Mutating a minibinder against a clostridial M48 peptidase domain protein

The target was a peptidase M48 domain-containing protein from Clostridia: MPSCKVFSFSDVPQNLRDKACRCAEELFSRSGCPDGNVTLILFPCDKAGATVAHRNERAVPKEVRSLTGARYVVFVPTALLNWEPELVEATLAHELGHIALGHCDKRMYWFLTPFLRRFGFTRLLLLHKELEADRYAARLGYAESLREVLRCLLRQKWNLPGAIRLWLLRRG

The starting design was a 70-residue minibinder: DVEPVQLDPEDPEDAVLLLRIGDFMGDLAAVREQAPLTLRKLREAADAADSPERARRLRELLADVAARYL

The two are predicted to dock like this:
């Protein structure tokens, strides 16, 4: 039985809080989330992108550490929660992919980060990580839903990395 | 089980968390709008605190938030 703590600001409508919990339960029943490793924070925001981070990342609000002992936190805006449940699940599955694949952990593999930034390779690394997370979500059965998520995001604001992600999901 | 624990945007400490989440998410418009409101909530709560320890903690948080967002 997955255990995932969910925190919500009280001005998030009750129906959206309920939807988030149900979507998290469905996702973790497919993925097998480790106990206590992930916390969701639901907050009012009109932008639909969810974001995941390691609790110790410097930019993460220090209050998160007081709130939960979980290693990873996912910030879930209300704009996302207004979408169909399967789209919410697909978005969260993509973020869980970043956790499962180690993308949130501070590591300097073989890349020289300042060098990569100077020559533009950072954008290619970031795209590669997004594609890996997309494949993770697809393996959980969310390929079609994730394609629709990307279509919605591209209609709001077109971007080349998102278009590449959608094109690759359609092939696979 | 997955039942949400509630955070209160009118509580000054939870308001700070919400402000910092906006900052982390890159929502610059929300941060610009919410920072002065959050500082006011912190100042009012510190002035109305029912103990010196709470007042001191709220003033330390106020100073920290002000240093970052002013």
């Amino acid at each position: 039985m997955p255990s995932c703590k969910v925190f919500s600001f009280s001005d998030v409508p009750q129906n959206l809080r309920d939807k988030a919990c149900r979507c998290a339960e469905e996702l973790f029943s497919r993925s097998g989330c480790p106990d206590g490793n992930v916390t969701l924070i639901l907050f009012p925001c009109d932008k639909a992108g969810a974001t995941v981070a390691h609790r110790n990342e410097r930019a993460v609000p220090k209050e998160v550490r007081s709130l939960t002992g979980a290693r990873y936190v996912v910030f879930v805006p209300t704009a996302l929660l207004n979408w169909e449940p399967e789209l919410v699940e697909a978005t969260l599955a993509h973020e869980l992919g970043h956790i499962a694949l180690g993308h949130c952990d501070k590591r300097m593999y073989w890349f020289l980060t300042p060098f990569l930034r100077r020559f533009g390779f950072t954008r290619l690394l970031l795209l590669h990580k997004e594609l890996e997370a997309d494949r993770y979500a697809a393996r959980l059965g969310y390929a079609e839903s994730l394609r629709e998520v990307l279509r919605c995001l591209l209609r709001q604001k077109w971007n080349l990395p998102g278009a590449i992600r959608l094109w690759l999901l359609r092939r696979g | 089980d997955v039942e949400p624990v509630q955070l209160d945007p009118e509580d000054p400490e939870d308001a700070v968390l919400l402000l910092r989440i906006g900052d982390f998410m890159g929502d610059l418009a929300a941060v610009r709008e919410q920072a002065p409101l959050t500082l006011r909530k912190l100042r009012e709560a510190a002035d109305a605190a029912d103990s010196p320890e709470r007042a001191r903690r709220l003033r330390e948080l106020l100073a920290d938030v002000a240093a970052r967002y002013l």

Binder V5 and L7 lay in a short strand paired with the target strand running from V6 to F9. The binder's first helix covered a largely nonpolar surface formed by target F9, F43, T51, P61 and F75, bordered by charged D46, K47, K62 and E63. All structures and binding effects described here, however plausible, were computed rather than measured.

The first mutant was L7F+F24L. Binder L7 packed against target F7, S8, F9 and L67, while F24 covered target T51, A59, V60, P61 and F75. The pair rendered the binder far less sticky in the prediction. The ring at position 7 reached target I41 but lost packing with F7 and S8, and leucine at 24 retained only T51 and F75. Either poorer fit may have been responsible.

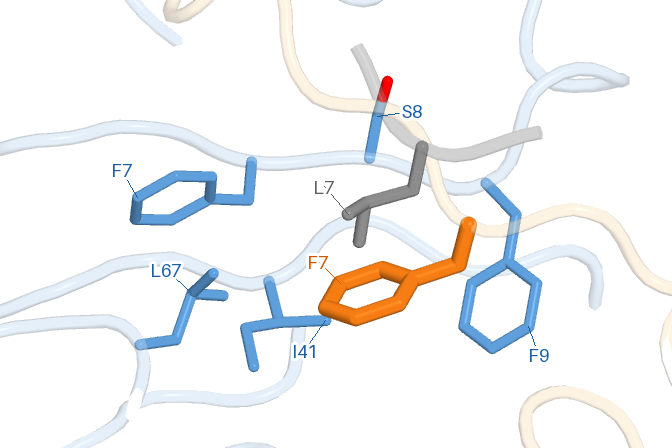
L7F beside target F7, S8, F9, I41 and L67, with the old side chain gray, the new one orange and target residues blue. In every panel, a dashed line is a polar contact in that particular model; the text goes by what most predictions agree on, which may be fewer bonds.

In L7I+D14W+L18F+R20E, binder L7 anchored the strand, D14 grazed target F9, L18 touched target F9 and F43, and R20 formed a salt bridge with target E63. This variant showed greatly reduced predicted binding. No reliable pose emerged, so crowding near target F9 was only a possible cause.

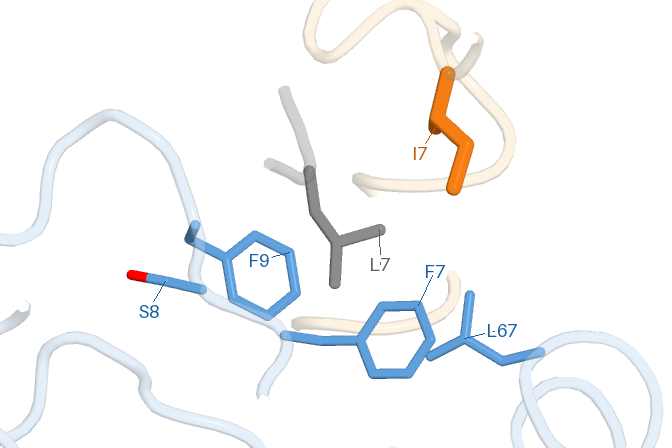
L7I, overlaid on the earlier pose, with target F7, S8, F9 and L67.

Q6E+D64E altered binder Q6, which brushed target S8, S10 and R17, and D64, which paired with target K62. With both in place, predicted binding rose. E6 packed on target S10 and gained a salt bridge to R17, while E64 kept the bridge to K62. The new charge pair probably helped, although neither mutation was tested alone. This became the working design.

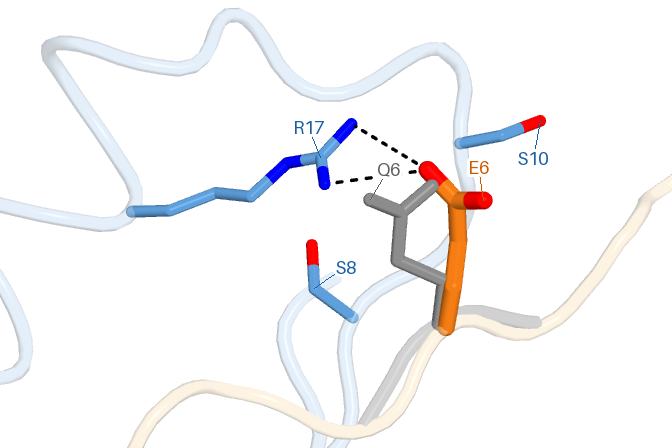
Q6E with target S8, S10 and R17.

V2A+L7I+L17Y+R20T changed the L7 anchor, binder V2 against target P2, L17 against target F9, P61 and E63, and R20 beside P61 and E63. Versus the working design, it was predicted to bind far worse. Its placement was uncertain. Isoleucine branches close to the backbone and may have fitted poorly at 7, but the other mutations confounded that reading.

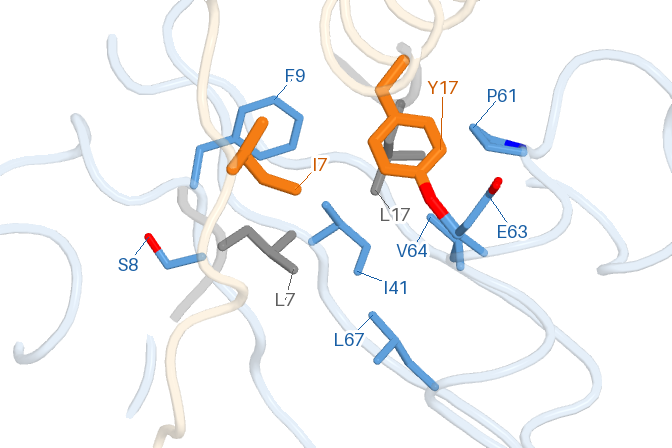
L7I and L17Y with target S8, F9, I41, P61, E63, V64 and L67.

In V2P+A15S+D50P+L70G, only binder V2 had a steady contact, with target P2. The mutations left the modelled binder about as sticky as before. The proline at 2 merely skimmed target M1 and P2, and the other sites stayed out of contact, which probably explained their tolerance. The mutant was not kept.

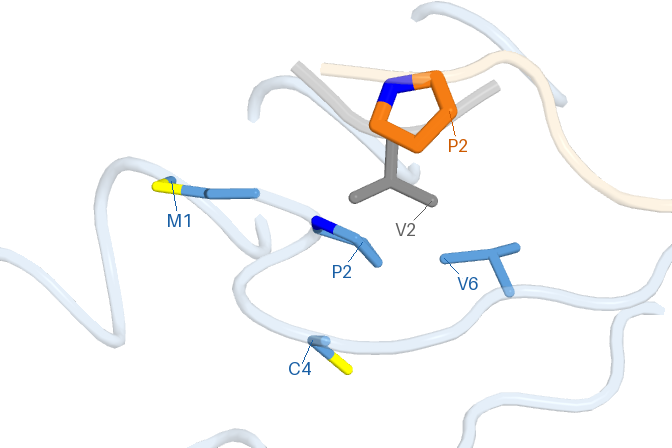
V2P with target M1, P2, C4 and V6.

D1M+E6K+P9S+F24Q replaced binder D1 near target E25, E6 at target R17, P9 on target F9, and the broadly packed F24. The variant showed much weaker computed binding, with no dependable pose. Lysine could have repelled target R17, and glutamine would be a poor cover for a nonpolar patch.

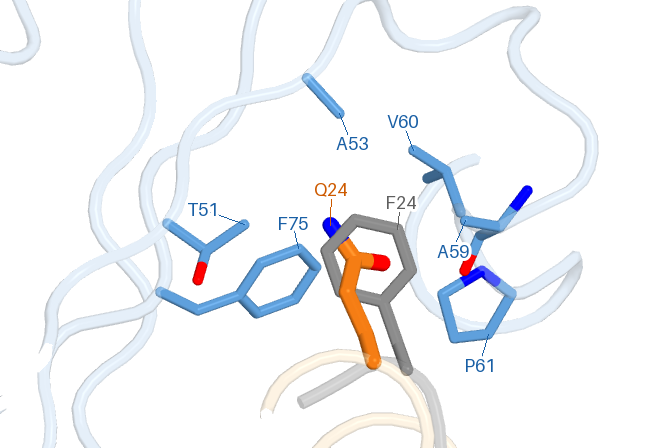
F24Q with target T51, A53, A59, V60, P61 and F75.

V5I+A15S involved binder V5, which touched target F7 and hydrogen-bonded through its backbone to V6 and S8, and A15, which had no steady partner. With these in place, predicted binding stayed about level. Isoleucine preserved the strand pairing and added target K5, while binder P4 slipped off target V6 and C21. Gains and losses may have cancelled, and the working design was retained.

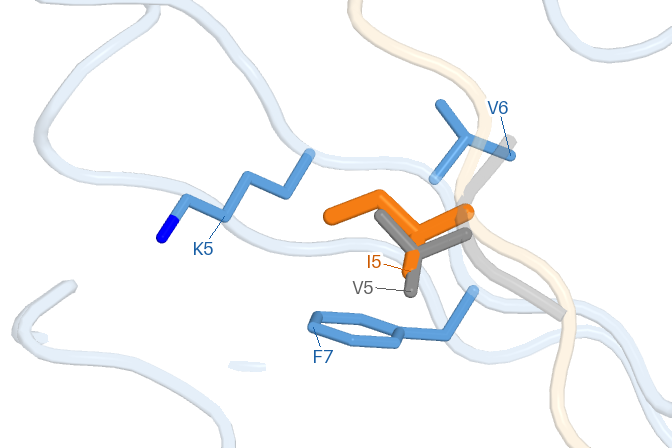
V5I with target K5, V6 and F7.

E6R+L61R changed binder E6, the partner of target R17, and L61, which scarcely reached target E63. Against the working design, it was expected to bind worse. R6 hydrogen-bonded to target Q14 but set a positive charge beside R17. Binder R61 gained a salt bridge to target E63, apparently too little to compensate.

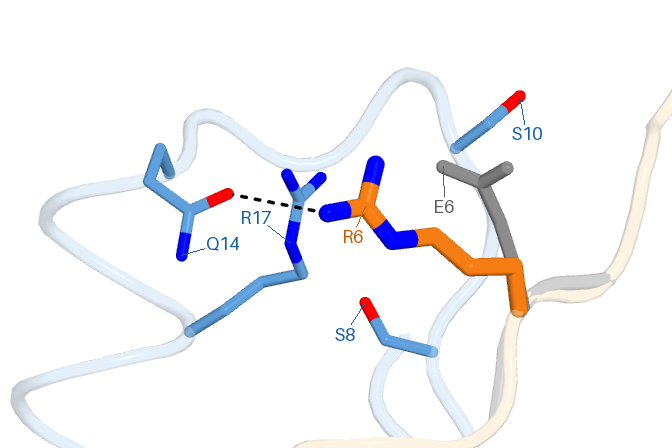
E6R with target S8, S10, Q14 and R17.

P4V+E6L+V16N+I21W affected binder P4 on target V6 and C21, E6 at target R17, V16 at the edge of target E63, and I21 among target F9, F43 and F75. The set made the binder much less sticky in the model, and no pose could be trusted. Tryptophan may have overfilled the aromatic cluster, and leucine could not sustain the bridge to target R17.

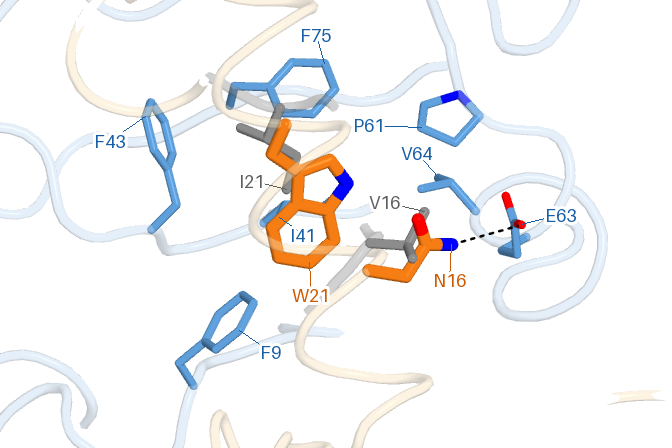
I21W and V16N with target F9, I41, F43, P61, E63, V64 and F75.

In D1S+G22Y+E33R+D50P, binder D1 lay near the like charge of target E25, and the other residues had no steady contacts. This variant showed improved predicted binding. Y22 packed on target F43 and hydrogen-bonded to the backbone of P44, while the other new residues made no lasting contact. Tyrosine plausibly filled space that glycine had left empty, though relief of repulsion at position 1 could have contributed. All four mutations entered the working design.

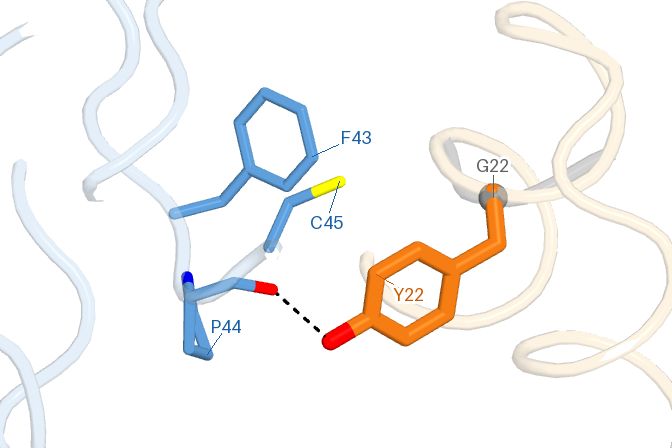
G22Y with target F43, P44 and C45.

E6D+R20M altered the binder's salt bridges to target R17 and E63, respectively. With the pair in place, computed binding fell sharply. The shorter D6 still paired with target R17 but lost S10, and M20 had no steady contact. Binder L17 also left target E63, so several losses may have added up.

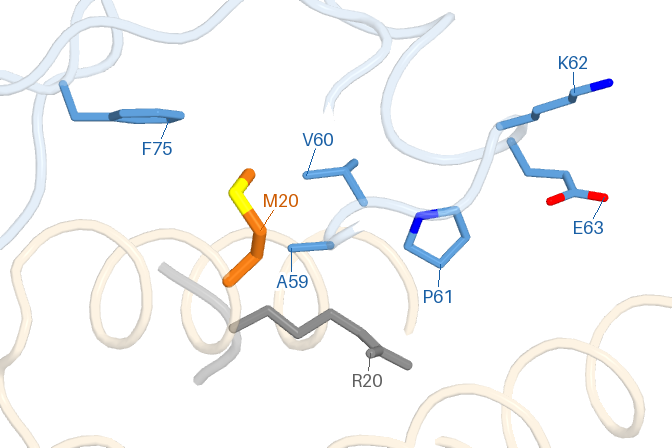
R20M with target A59, V60, P61, K62, E63 and F75.

R20D+D27E changed binder R20, on target P61 and E63, and D27, which paired with target K47 near D46. Versus the working design, it was predicted to bind about equally well. D20 kept target P61 but faced the like charge of E63, while E27 kept K47 and added C45. The bridge at 20 thus seemed dispensable, unless E27 offset its loss. Neither mutation was adopted.

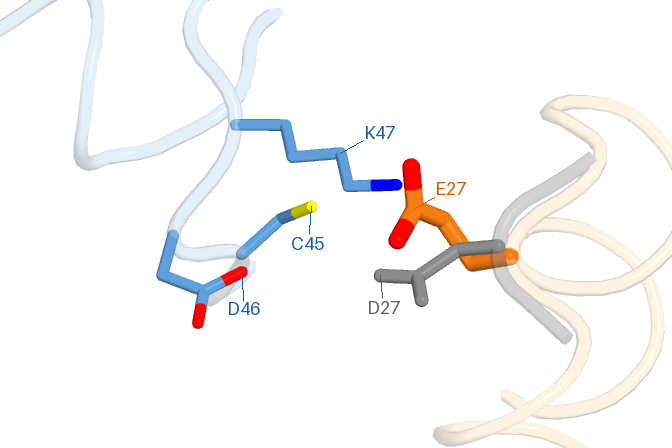
D27E with target C45, D46 and K47.

V5Y+L17M replaced binder V5, on target F7, and L17, on target F9, P61 and E63. It rendered the binder far less sticky by prediction. Y5 kept the strand pairing and added target K5 and L67, but M17 held only P61, and binder P4 lost its packing. Uncovering target F9 may have mattered more than the added contacts.

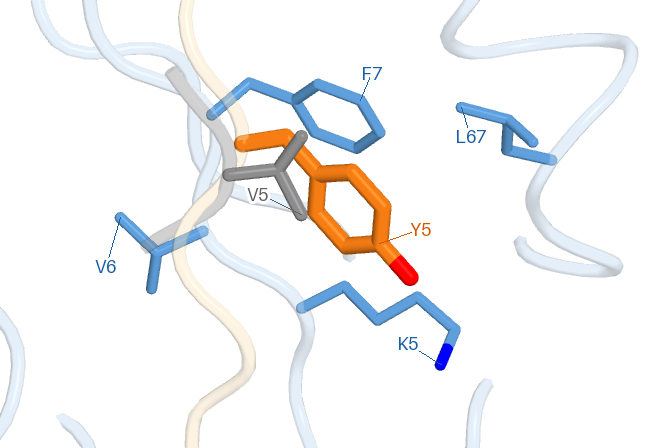
V5Y with target K5, V6, F7 and L67.

E6S+L7H+V16H+F24I changed the bridge to target R17, the strand anchor, a glancing contact with target E63, and the ring spanning target T51 to F75. The variant showed greatly reduced modelled binding. Binder S6 and H7 made no steady contacts, H16 still only brushed target E63, and I24 kept just target A59 and P61. The strand and helix both appeared to have lost their grip.

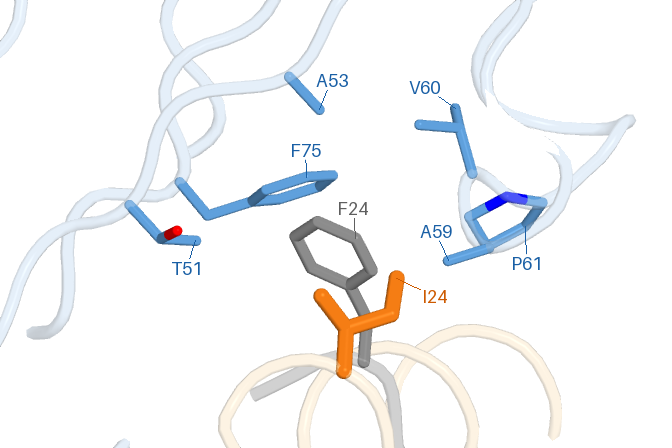
F24I with target T51, A53, A59, V60, P61 and F75.

L7Y+Y22H altered the strand anchor and the binder tyrosine at target F43 and P44. With these in place, predicted binding dropped steeply. Y7 retained leucine's partners, whereas H22 touched target F43 and C45 but lacked the hydrogen bond to P44. Binder P4 also lost its packing. These modest changes did not fully explain so large a fall.

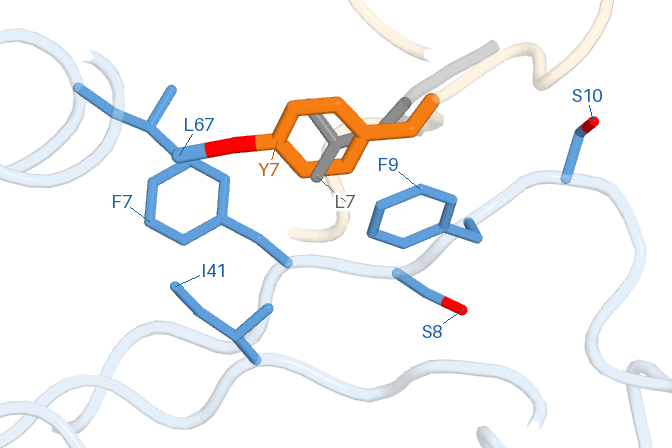
L7Y with target F7, S8, F9, S10, I41 and L67.

In E3K+R20Y, binder E3 hydrogen-bonded to target Q14 near D18, and R20 lay against target P61 and E63. Compared with the working design, the mutant was expected to bind worse. K3 only grazed target V6, and Y20 only grazed A59. Binder F24 gained target A53 but lost V60 and P61, suggesting looser packing against that loop.

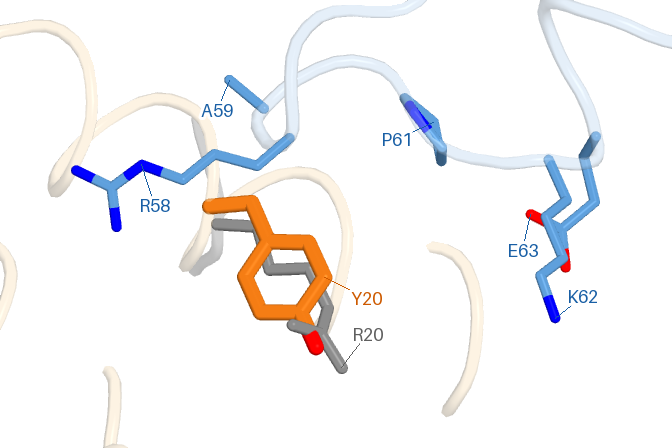
R20Y with target R58, A59, P61, K62 and E63.

E3I+I21E removed the binder's hydrogen bond to target Q14 and its isoleucine among target F9, F43 and F75. The pair left the modelled binder far less sticky, without a credible pose. Burying a carboxylate among aromatic rings is costly, making I21E the likelier cause.

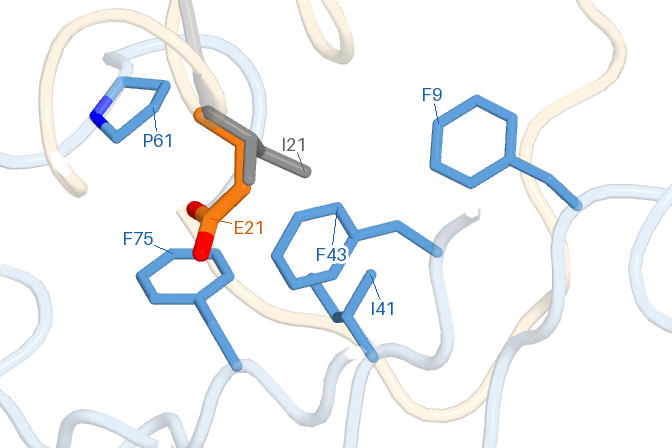
I21E, overlaid on the earlier pose, with target F9, I41, F43, P61 and F75.

L7Y+P9I+R20M+D27Y changed binder L7 and P9, both on target F9, and the salt bridges to target E63 and K47. The variant showed much poorer predicted binding. Y7 had no steady contact, I9 barely reached target D11, and M20 kept only P61. Y27 packed on target F43, C45 and K47 and hydrogen-bonded to the G49 backbone, but this apparently could not replace the lost anchoring.

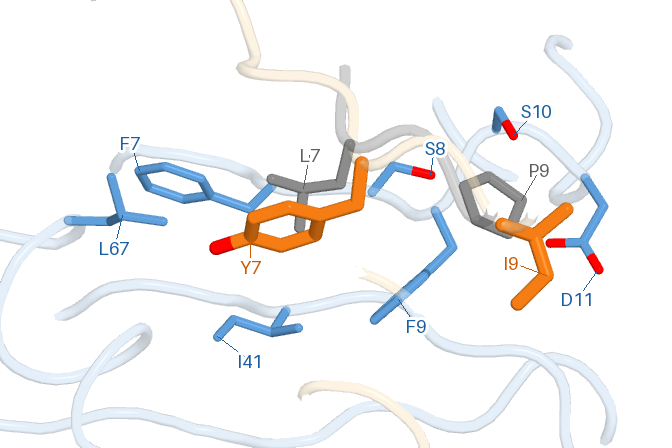
L7Y and P9I with target F7, S8, F9, S10, D11, I41 and L67.

The best design overall carried D1S+Q6E+G22Y+E33R+D50P+D64E and was predicted to bind far better than the start, with a confidently modelled interface: SVEPVELDPEDPEDAVLLLRIYDFMGDLAAVRRQAPLTLRKLREAADAAPSPERARRLRELLAEVAARYL

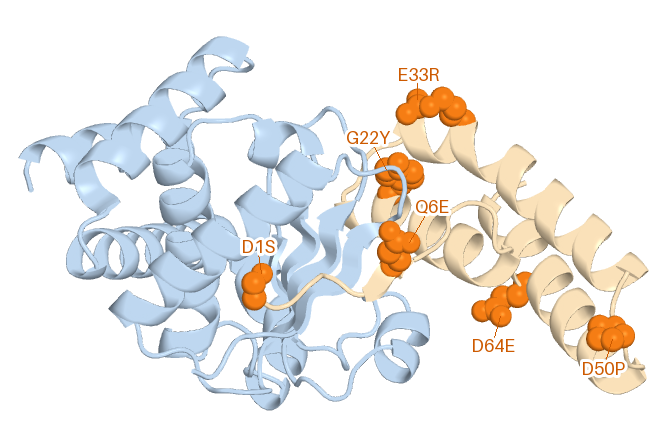
The final complex, with the target pale blue, the binder pale orange and side chains differing from the start as orange spheres.

The predictions favored a binder strand paired with target V6, S8 and S10, with valine or isoleucine at 5 and leucine at 7. Along the helix they favored aliphatic L17, L18 and I21 around target F9, M25 against target F43 and T51, phenylalanine at 24 across target T51, P61 and F75, and tyrosine at 22 reaching target F43 and P44. At the rim they favored glutamate at 6 facing target R17, and acidic residues at 27 and 64 facing target K47 and K62. Arginine at 20 complemented target E63, although aspartate was tolerated alongside D27E.

The changes to avoid, on the same predictions, were replacing L7, giving up the ring at 24, placing charge or great bulk at 21, and setting a positive residue at 6 beside target R17. Because every mutant combined mutations, these single-position preferences remained inferences.